Variants of a minibinder against Trafficking protein particle complex subunit 6B

The target is Trafficking protein particle complex subunit 6B from Pancrustacea.

Target sequence: MSEEILFDCLHAEIVNYCLDSNKEHDLATLEYIGFTTGYRLIERLTREVSRFKDELETMKFICTDFWMLIYKKQVDNLRTNNHGMYVVQDKAFRFLTRISPGTKQLEHAPKFVAFTCGLVRGALSNLGINSTVTAEVQSIPACKFHIEVNRN

Starting binder sequence: NLALDQLKELAKIFSKKDKAVGKFVKKKAKELEKLLKDTDDEEEKDVVTFKFLMKAFLEGLYFADNHPKSKAQAEEFIVKLTDVMIDNPN

A model of the two together, with the target as the first chain:
Amino acid sequence: MSEEILFDCLHAEIVNYCLDSNKEHDLATLEYIGFTTGYRLIERLTREVSRFKDELETMKFICTDFWMLIYKKQVDNLRTNNHGMYVVQDKAFRFLTRISPGTKQLEHAPKFVAFTCGLVRGALSNLGINSTVTAEVQSIPACKFHIEVNRN
Amino acid sequence: NLALDQLKELAKIFSKKDKAVGKFVKKKAKELEKLLKDTDDEEEKDVVTFKFLMKAFLEGLYFADNHPKSKAQAEEFIVKLTDVMIDNPN
Repeated sequence: MSEEILFDCLHAEIVNYCLDSNKEHDLATLEYIGFTTGYRLIERLTREVSRFKDELETMKFICTDFWMLIYKKQVDNLRTNNHGMYVVQDKAFRFLTRISPGTKQLEHAPKFVAFTCGLVRGALSNLGINSTVTAEVQSIPACKFHIEVNRN
Repeated sequence: NLALDQLKELAKIFSKKDKAVGKFVKKKAKELEKLLKDTDDEEEKDVVTFKFLMKAFLEGLYFADNHPKSKAQAEEFIVKLTDVMIDNPN
């Protein structure tokens, strides 16, 4: 409940920061802050939870419980090639639903999702999975998160 | 107020690590302390603290952008600030 209000307000401040056209924004900073946040959130969320059976069950937890905590919904689609690549789709991504549709706003879309990419990477890192997380926004408010598990 | 205590502690920590970041955090701690003194209702104190922390987060991002020599320490403060916000939900 209070976490939902926190993330709604935090997202609004991130959007304001990203839309300030007078600055070059450091997306790495946003991703890093998201990483540490996701790491801490998943640690709290899984404190009483048994170790996951495998990588897929971990991804399902991200798509259900973790997403519900932050966005008050489950991910709409989870796809995998069963070789360490996952695509997580949210058709009405909350950070994008507050942005006016248009070509101009689509140009800024990577900025709005950098924090969430960090959240996912940080959550997975806490659970022992190193990953690369990127996002694709073809049309607002839909977003796809590409998760590549790093086996090295 | 737990958030104020945490900000005061962060001000001490960052004053030793980076003078510019330390000054910024000390200023934020003073601002929150003043805001809380001006707020009598305990329930309202929680709301004003929450709103203050959200604004401090934004200001931290701008501070990091505007202070490249202190950027790494500013980022560490912003990380610690998110911990404060998570520990003090309303």

All structures and binding outcomes described here are computed predictions, not measurements.

What does P89L do in the binder's C-terminal loop? Predicted binding is stronger. Proline rests against the target's Ser2, whereas leucine reaches Met1, Glu3 and Leu6, probably covering more nonpolar surface. This mutant becomes the baseline, the design that further changes are made on and compared with.

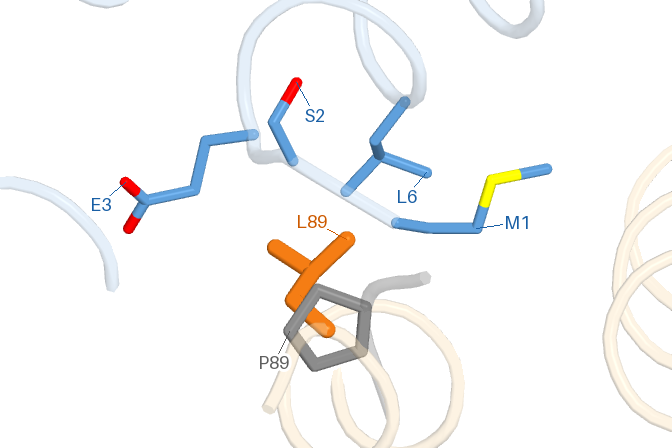
P89L beside target Met1, Ser2, Glu3 and Leu6, with the old side chain gray, the new one orange and target residues blue. Dashes in these pictures mark polar contacts in a single prediction; the discussion ignores those that don't recur across predictions.

How does N66E in the binder's helix 3 fare? The modelled interaction stays about the same. The baseline's Asn66 has no steady partner, and glutamate forms a salt bridge with target Lys23. The cost of taking both charges partly out of water may offset their attraction. Asn66 stays.

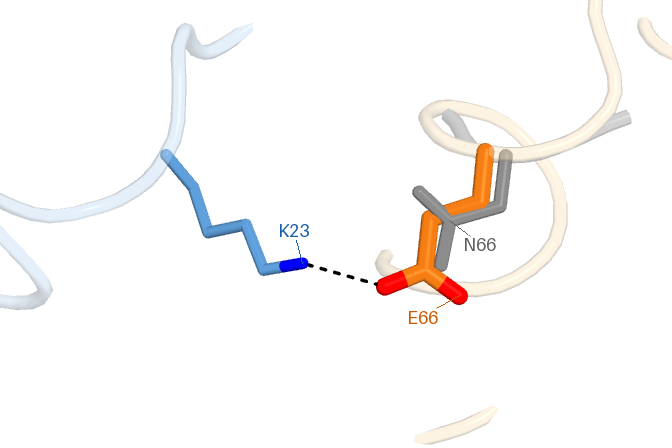
N66E with target Lys23.

What follows from F50A, also in helix 3? The predicted effect is neutral. Phenylalanine lies against target Met1, Ile5, Leu6 and Cys9, while alanine retains only Met1. New contacts from binder Asp46, Thr49 and Asn88 to that methionine may compensate. The baseline is unchanged.

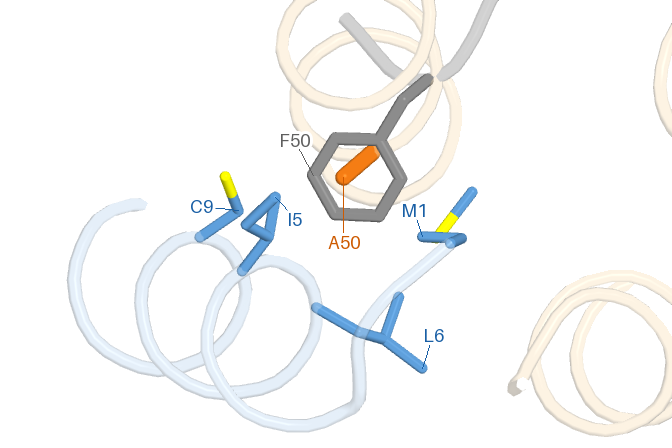
F50A with target Met1, Ile5, Leu6 and Cys9.

What happens with L89W in the loop? Predicted binding is weaker, so leucine stays. Leu89 touches target Met1, Glu3 and Leu6, but the tryptophan mutant cannot be placed reliably on the target, so its contacts offer no explanation.

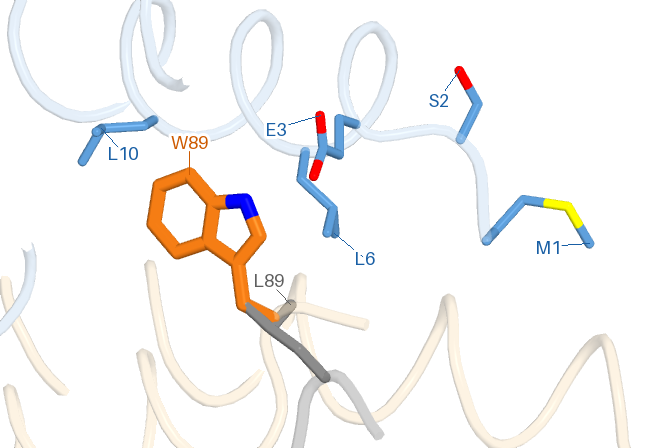
L89W with target Met1, Glu3, Leu6 and Leu10.

How does L58S in helix 3 compare? The modelled interaction gets stronger, and the change is kept. Leucine leans on target Tyr17, whereas serine sits against Glu13 and hydrogen-bonds to it. A small hydroxyl-bearing side chain seems the better neighbour for that carboxylate.

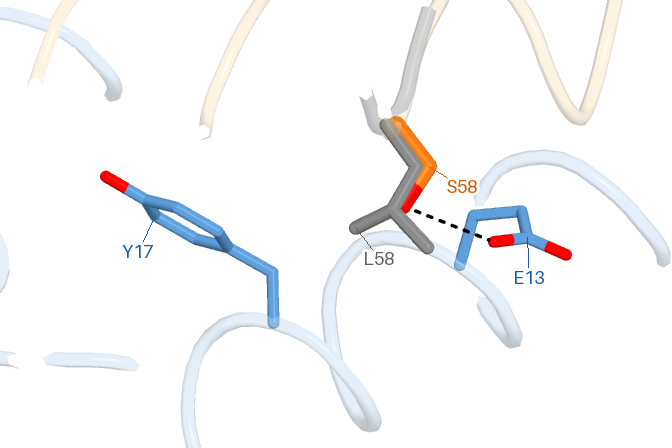
L58S with target Glu13 and Tyr17.

What comes of L89M? Predicted binding is essentially unchanged. Like leucine in the current baseline, methionine touches target Glu3, Leu6 and Arg44, and it adds a backbone hydrogen bond to Arg44. These similarly sized hydrophobic residues appear interchangeable here, and Leu89 remains.

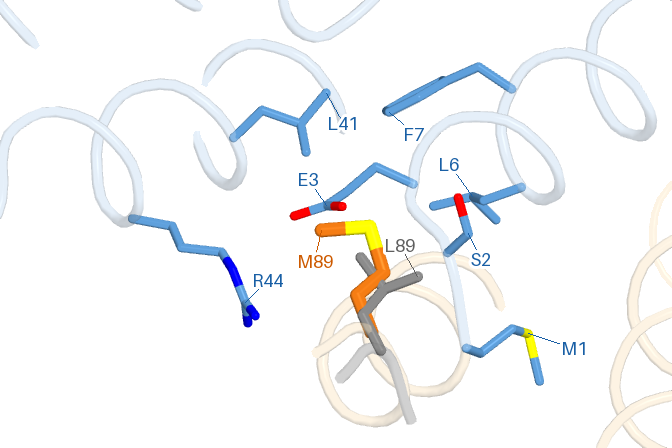
L89M with target Glu3, Leu6 and Arg44.

And L89Q? The predicted effect is negative, and the change is dropped. Glutamine keeps leucine's contact with target Leu6 but loses Glu3 and Arg44. Since it is close to methionine in size, its polar amide is the likelier problem.

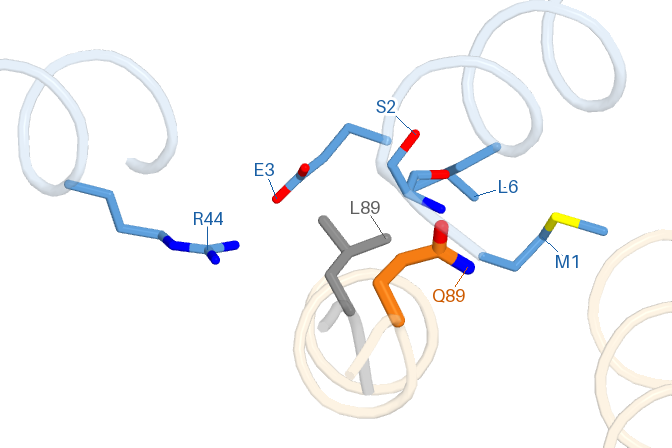
L89Q with target Glu3, Leu6 and Arg44.

What does M54A do in helix 3? Predicted binding is much stronger, and this mutant becomes the baseline. Methionine touches target Leu6, Cys9 and Leu10, and alanine only Cys9. Nearby, binder Lys51 gains contact with that cysteine, and binder Phe50 trades target Met1, Ile5 and Cys9 for Ser2. The long methionine may have kept the helices from settling together despite its contacts.

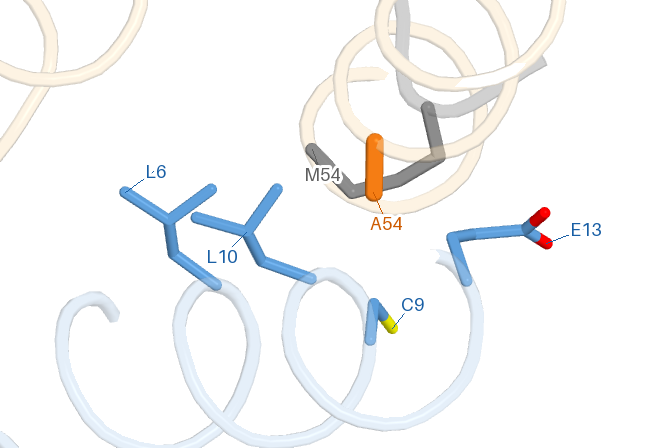
M54A with target Leu6, Cys9, Leu10 and Glu13.

What about K51D, one helical turn away? The modelled interaction holds steady. Lysine rests on target Cys9, which aspartate only grazes, while binder Asp87 gains a salt bridge to target Arg40. Charge at position 51 seems to matter little, and Lys51 is retained.

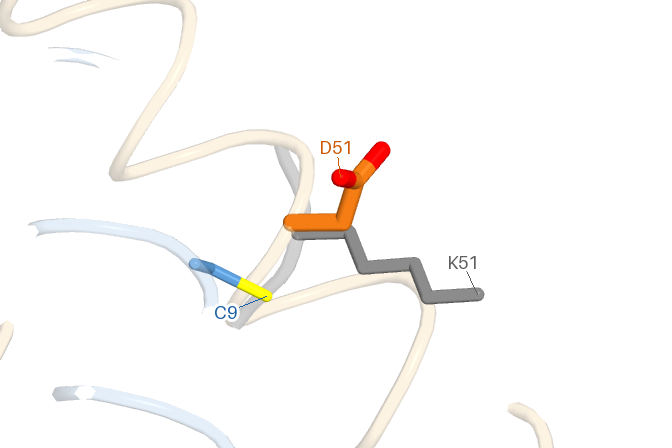
K51D with target Cys9.

How does F50A/Y62R/Q73T/E75V, spanning helices 3 and 4, fare? The predicted effect is positive, and all four changes enter the baseline. Binder Arg62 keeps tyrosine's contact with target Tyr17 and replaces its hydrogen bond to Asp20 with a salt bridge. Binder Glu75 hydrogen-bonds to target Thr29 but lies near the like-charged Asp26; valine removes that charge and nestles against Thr29, Tyr32 and Ile33.

Binder Ala50 touches target Met1 and Leu6 instead of Ser2 and Leu6, and position 73 has no steady contact before or after. Better charge matching at 62 and 75 is a plausible explanation, but no single change can be credited.

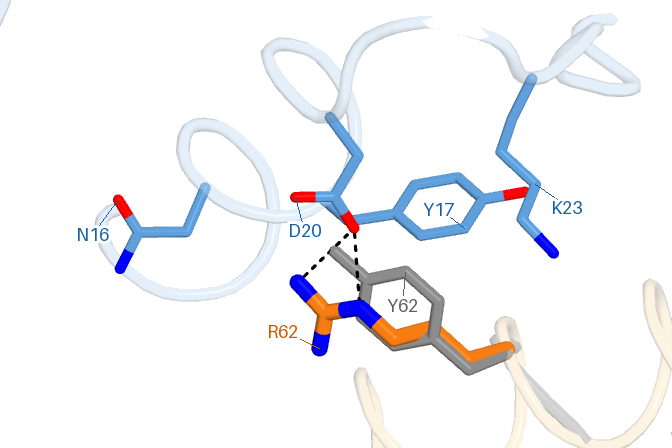
Y62R with target Asn16, Tyr17, Asp20 and Lys23.

What results from D65I/M85V/D87Y/L89W? The modelled interaction gets much weaker, and the set is discarded. In helix 3, Ile65 touches target Tyr17, Glu24, His25 and Asp26 but lacks aspartate's hydrogen bond to Tyr17. In helix 4, Val85 keeps target Leu6 but loses Leu10, and binder Tyr87 gives up the salt bridge to target Arg40. The loop's Trp89 meets target Glu3 and Phe7, leaving Leu6 and Arg44. L89W is unfavorable alone on an earlier baseline, but its share of this loss is unknown.

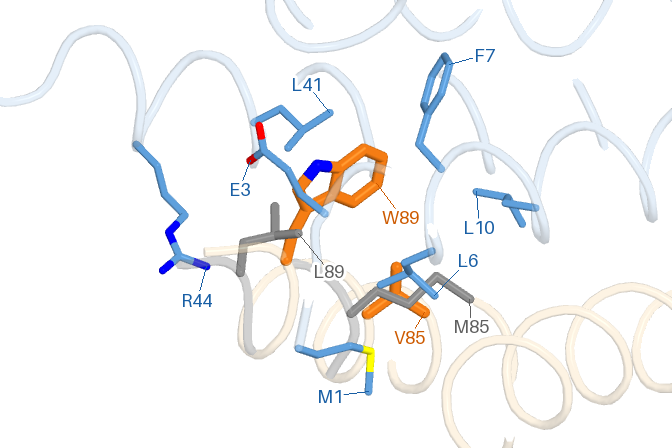
L89W and M85V with target Glu3, Leu6, Phe7 and Leu10.

What is the effect of T49V in helix 3? Predicted binding stays about level. Both threonine and valine merely brush target Met1, so the hydroxyl probably has little role at the interface. Thr49 stays.

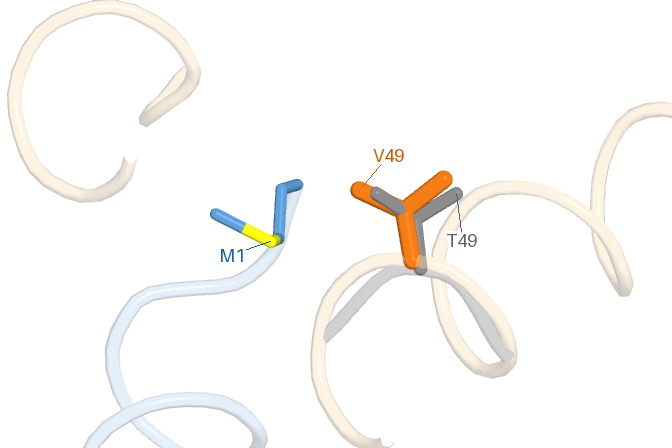
T49V with target Met1.

How does the loop respond to L89H? Predicted binding is far weaker, and leucine is retained. Histidine still touches target Glu3 and Leu6 but loses the backbone hydrogen bond to Arg44. Binder Ala50 and Leu53 also lose their hold on the target's N-terminal region, although binder Ile86 and Asp87 gain contacts with target Arg44. A rigid polar ring may fit poorly enough to disturb neighbouring packing.

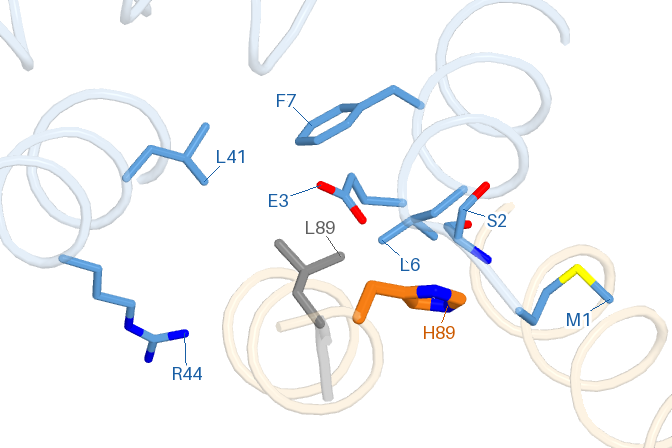
L89H with target Met1, Glu3, Leu6 and Arg44.

What does K51I do in helix 3? The predicted effect is neutral, and the baseline stands. Isoleucine lies against target Cys9 just as lysine does. Together with K51D, this suggests a position that accepts quite different chemistries.

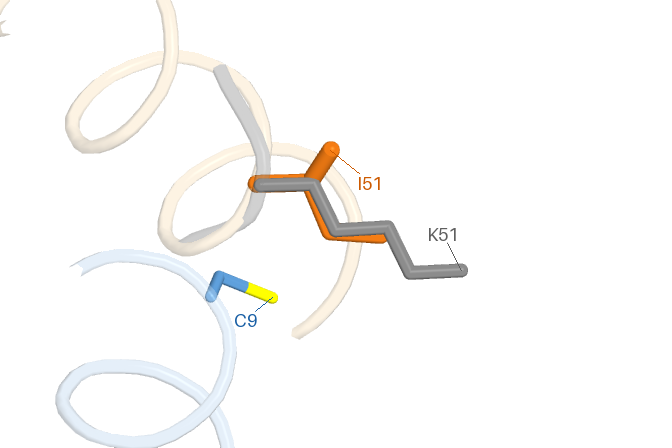
K51I with target Cys9.

How does D46V/L53M/K71V/N90W compare? The modelled interaction gets weaker, so none of these changes is kept. In helix 3, position 46 moves from target Met1 to Ser2, and position 53 loses Met1. In helix 4, Val71 cannot make lysine's salt bridge to target Asp26. The terminal Trp90 spreads over target Glu3, Leu6, Phe7, Thr37 and Leu41, but Asn90's hydrogen bonds to target Met1 and Arg44 disappear. The new packing apparently fails to repay the losses, though the individual effects cannot be separated.

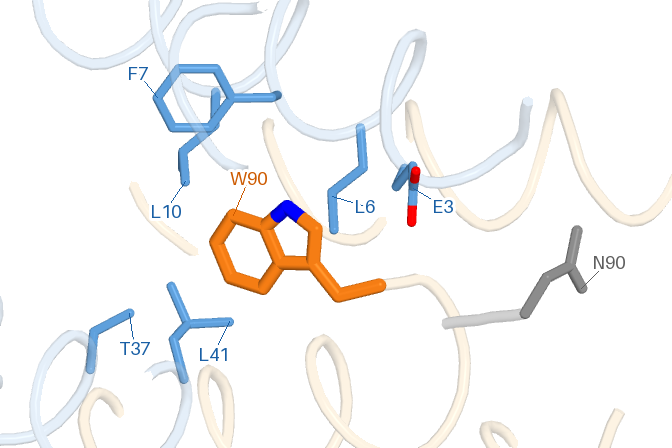
N90W, with the old binder laid onto the new pose, beside target Glu3, Leu6, Phe7, Thr37 and Leu41.

What follows from I86L in helix 4? Predicted binding is much the same. Both isomers rest against target Arg40 and Leu41, and the mutant adds a backbone hydrogen bond to Arg44 without evident benefit. Either branching pattern seems to fit, and Ile86 stays.

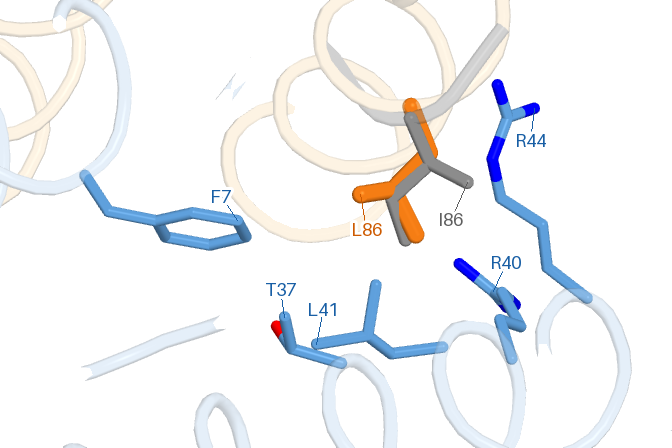
I86L with target Arg40, Leu41 and Arg44.

What happens with K55A/D65N/N66H/D83N, across helices 3 and 4? The modelled interaction is about unchanged, and the set is not adopted. Binder Ala55 loses the salt bridge to target Glu13, and binder His66 the hydrogen bond to target Lys23. Asparagine at 65 preserves the hydrogen bond to target Tyr17 and adds one to the backbone of Glu24. At 83, it turns the salt bridge with target Arg40 into a hydrogen bond. These neutral polar contacts may balance what is lost.

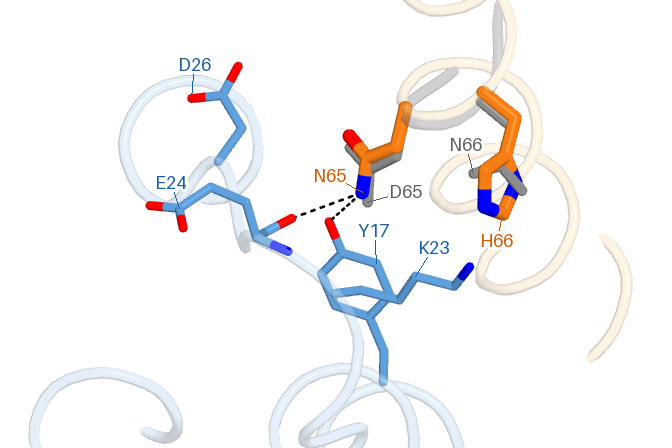
D65N and N66H with target Tyr17, Lys23, Glu24 and Asp26.

The best design overall carries F50A/M54A/L58S/Y62R/Q73T/E75V/P89L. Its predicted binding is much stronger than the starting binder's, and its interface is modelled with confidence.

Final binder sequence: NLALDQLKELAKIFSKKDKAVGKFVKKKAKELEKLLKDTDDEEEKDVVTAKFLAKAFSEGLRFADNHPKSKATAVEFIVKLTDVMIDNLN

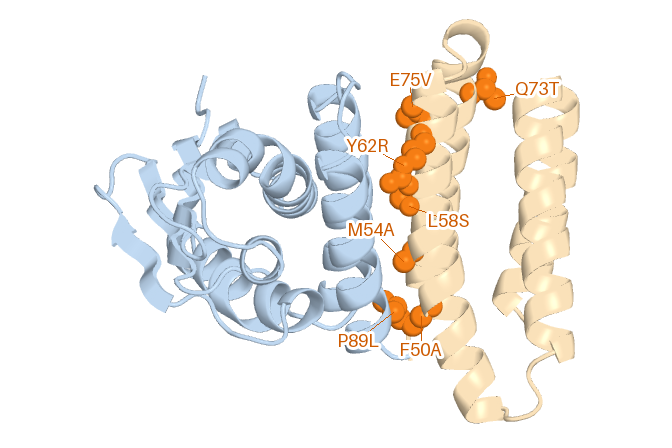
The whole final complex, with the target pale blue, the binder pale orange and side chains that differ from the start as orange spheres.

Against this target, the predictions favor small side chains where helix 3 faces the target's N-terminal helix: alanine at 54 against Cys9 and Leu10, and serine at 58 bonding to Glu13. At loop position 89, beside target Glu3 and Leu6, they favor leucine or methionine over proline, glutamine, tryptophan and especially histidine. Binder positions 49, 50 and 51 tolerate the changes tried, and 86 accepts isoleucine or leucine.

The favored model also sets binder Phe57, never varied, among target Leu10, Ile14, Leu30, Ile33 and Phe115. Evidence from combined changes alone supports valine instead of an acid at 75, arginine at 62 for target Asp20, and methionine at 85 for target Leu6 and Leu10. With the same caution, the predictions argue against trading the polar contacts of binder positions 65, 71, 87 and 90 for hydrophobic or aromatic side chains.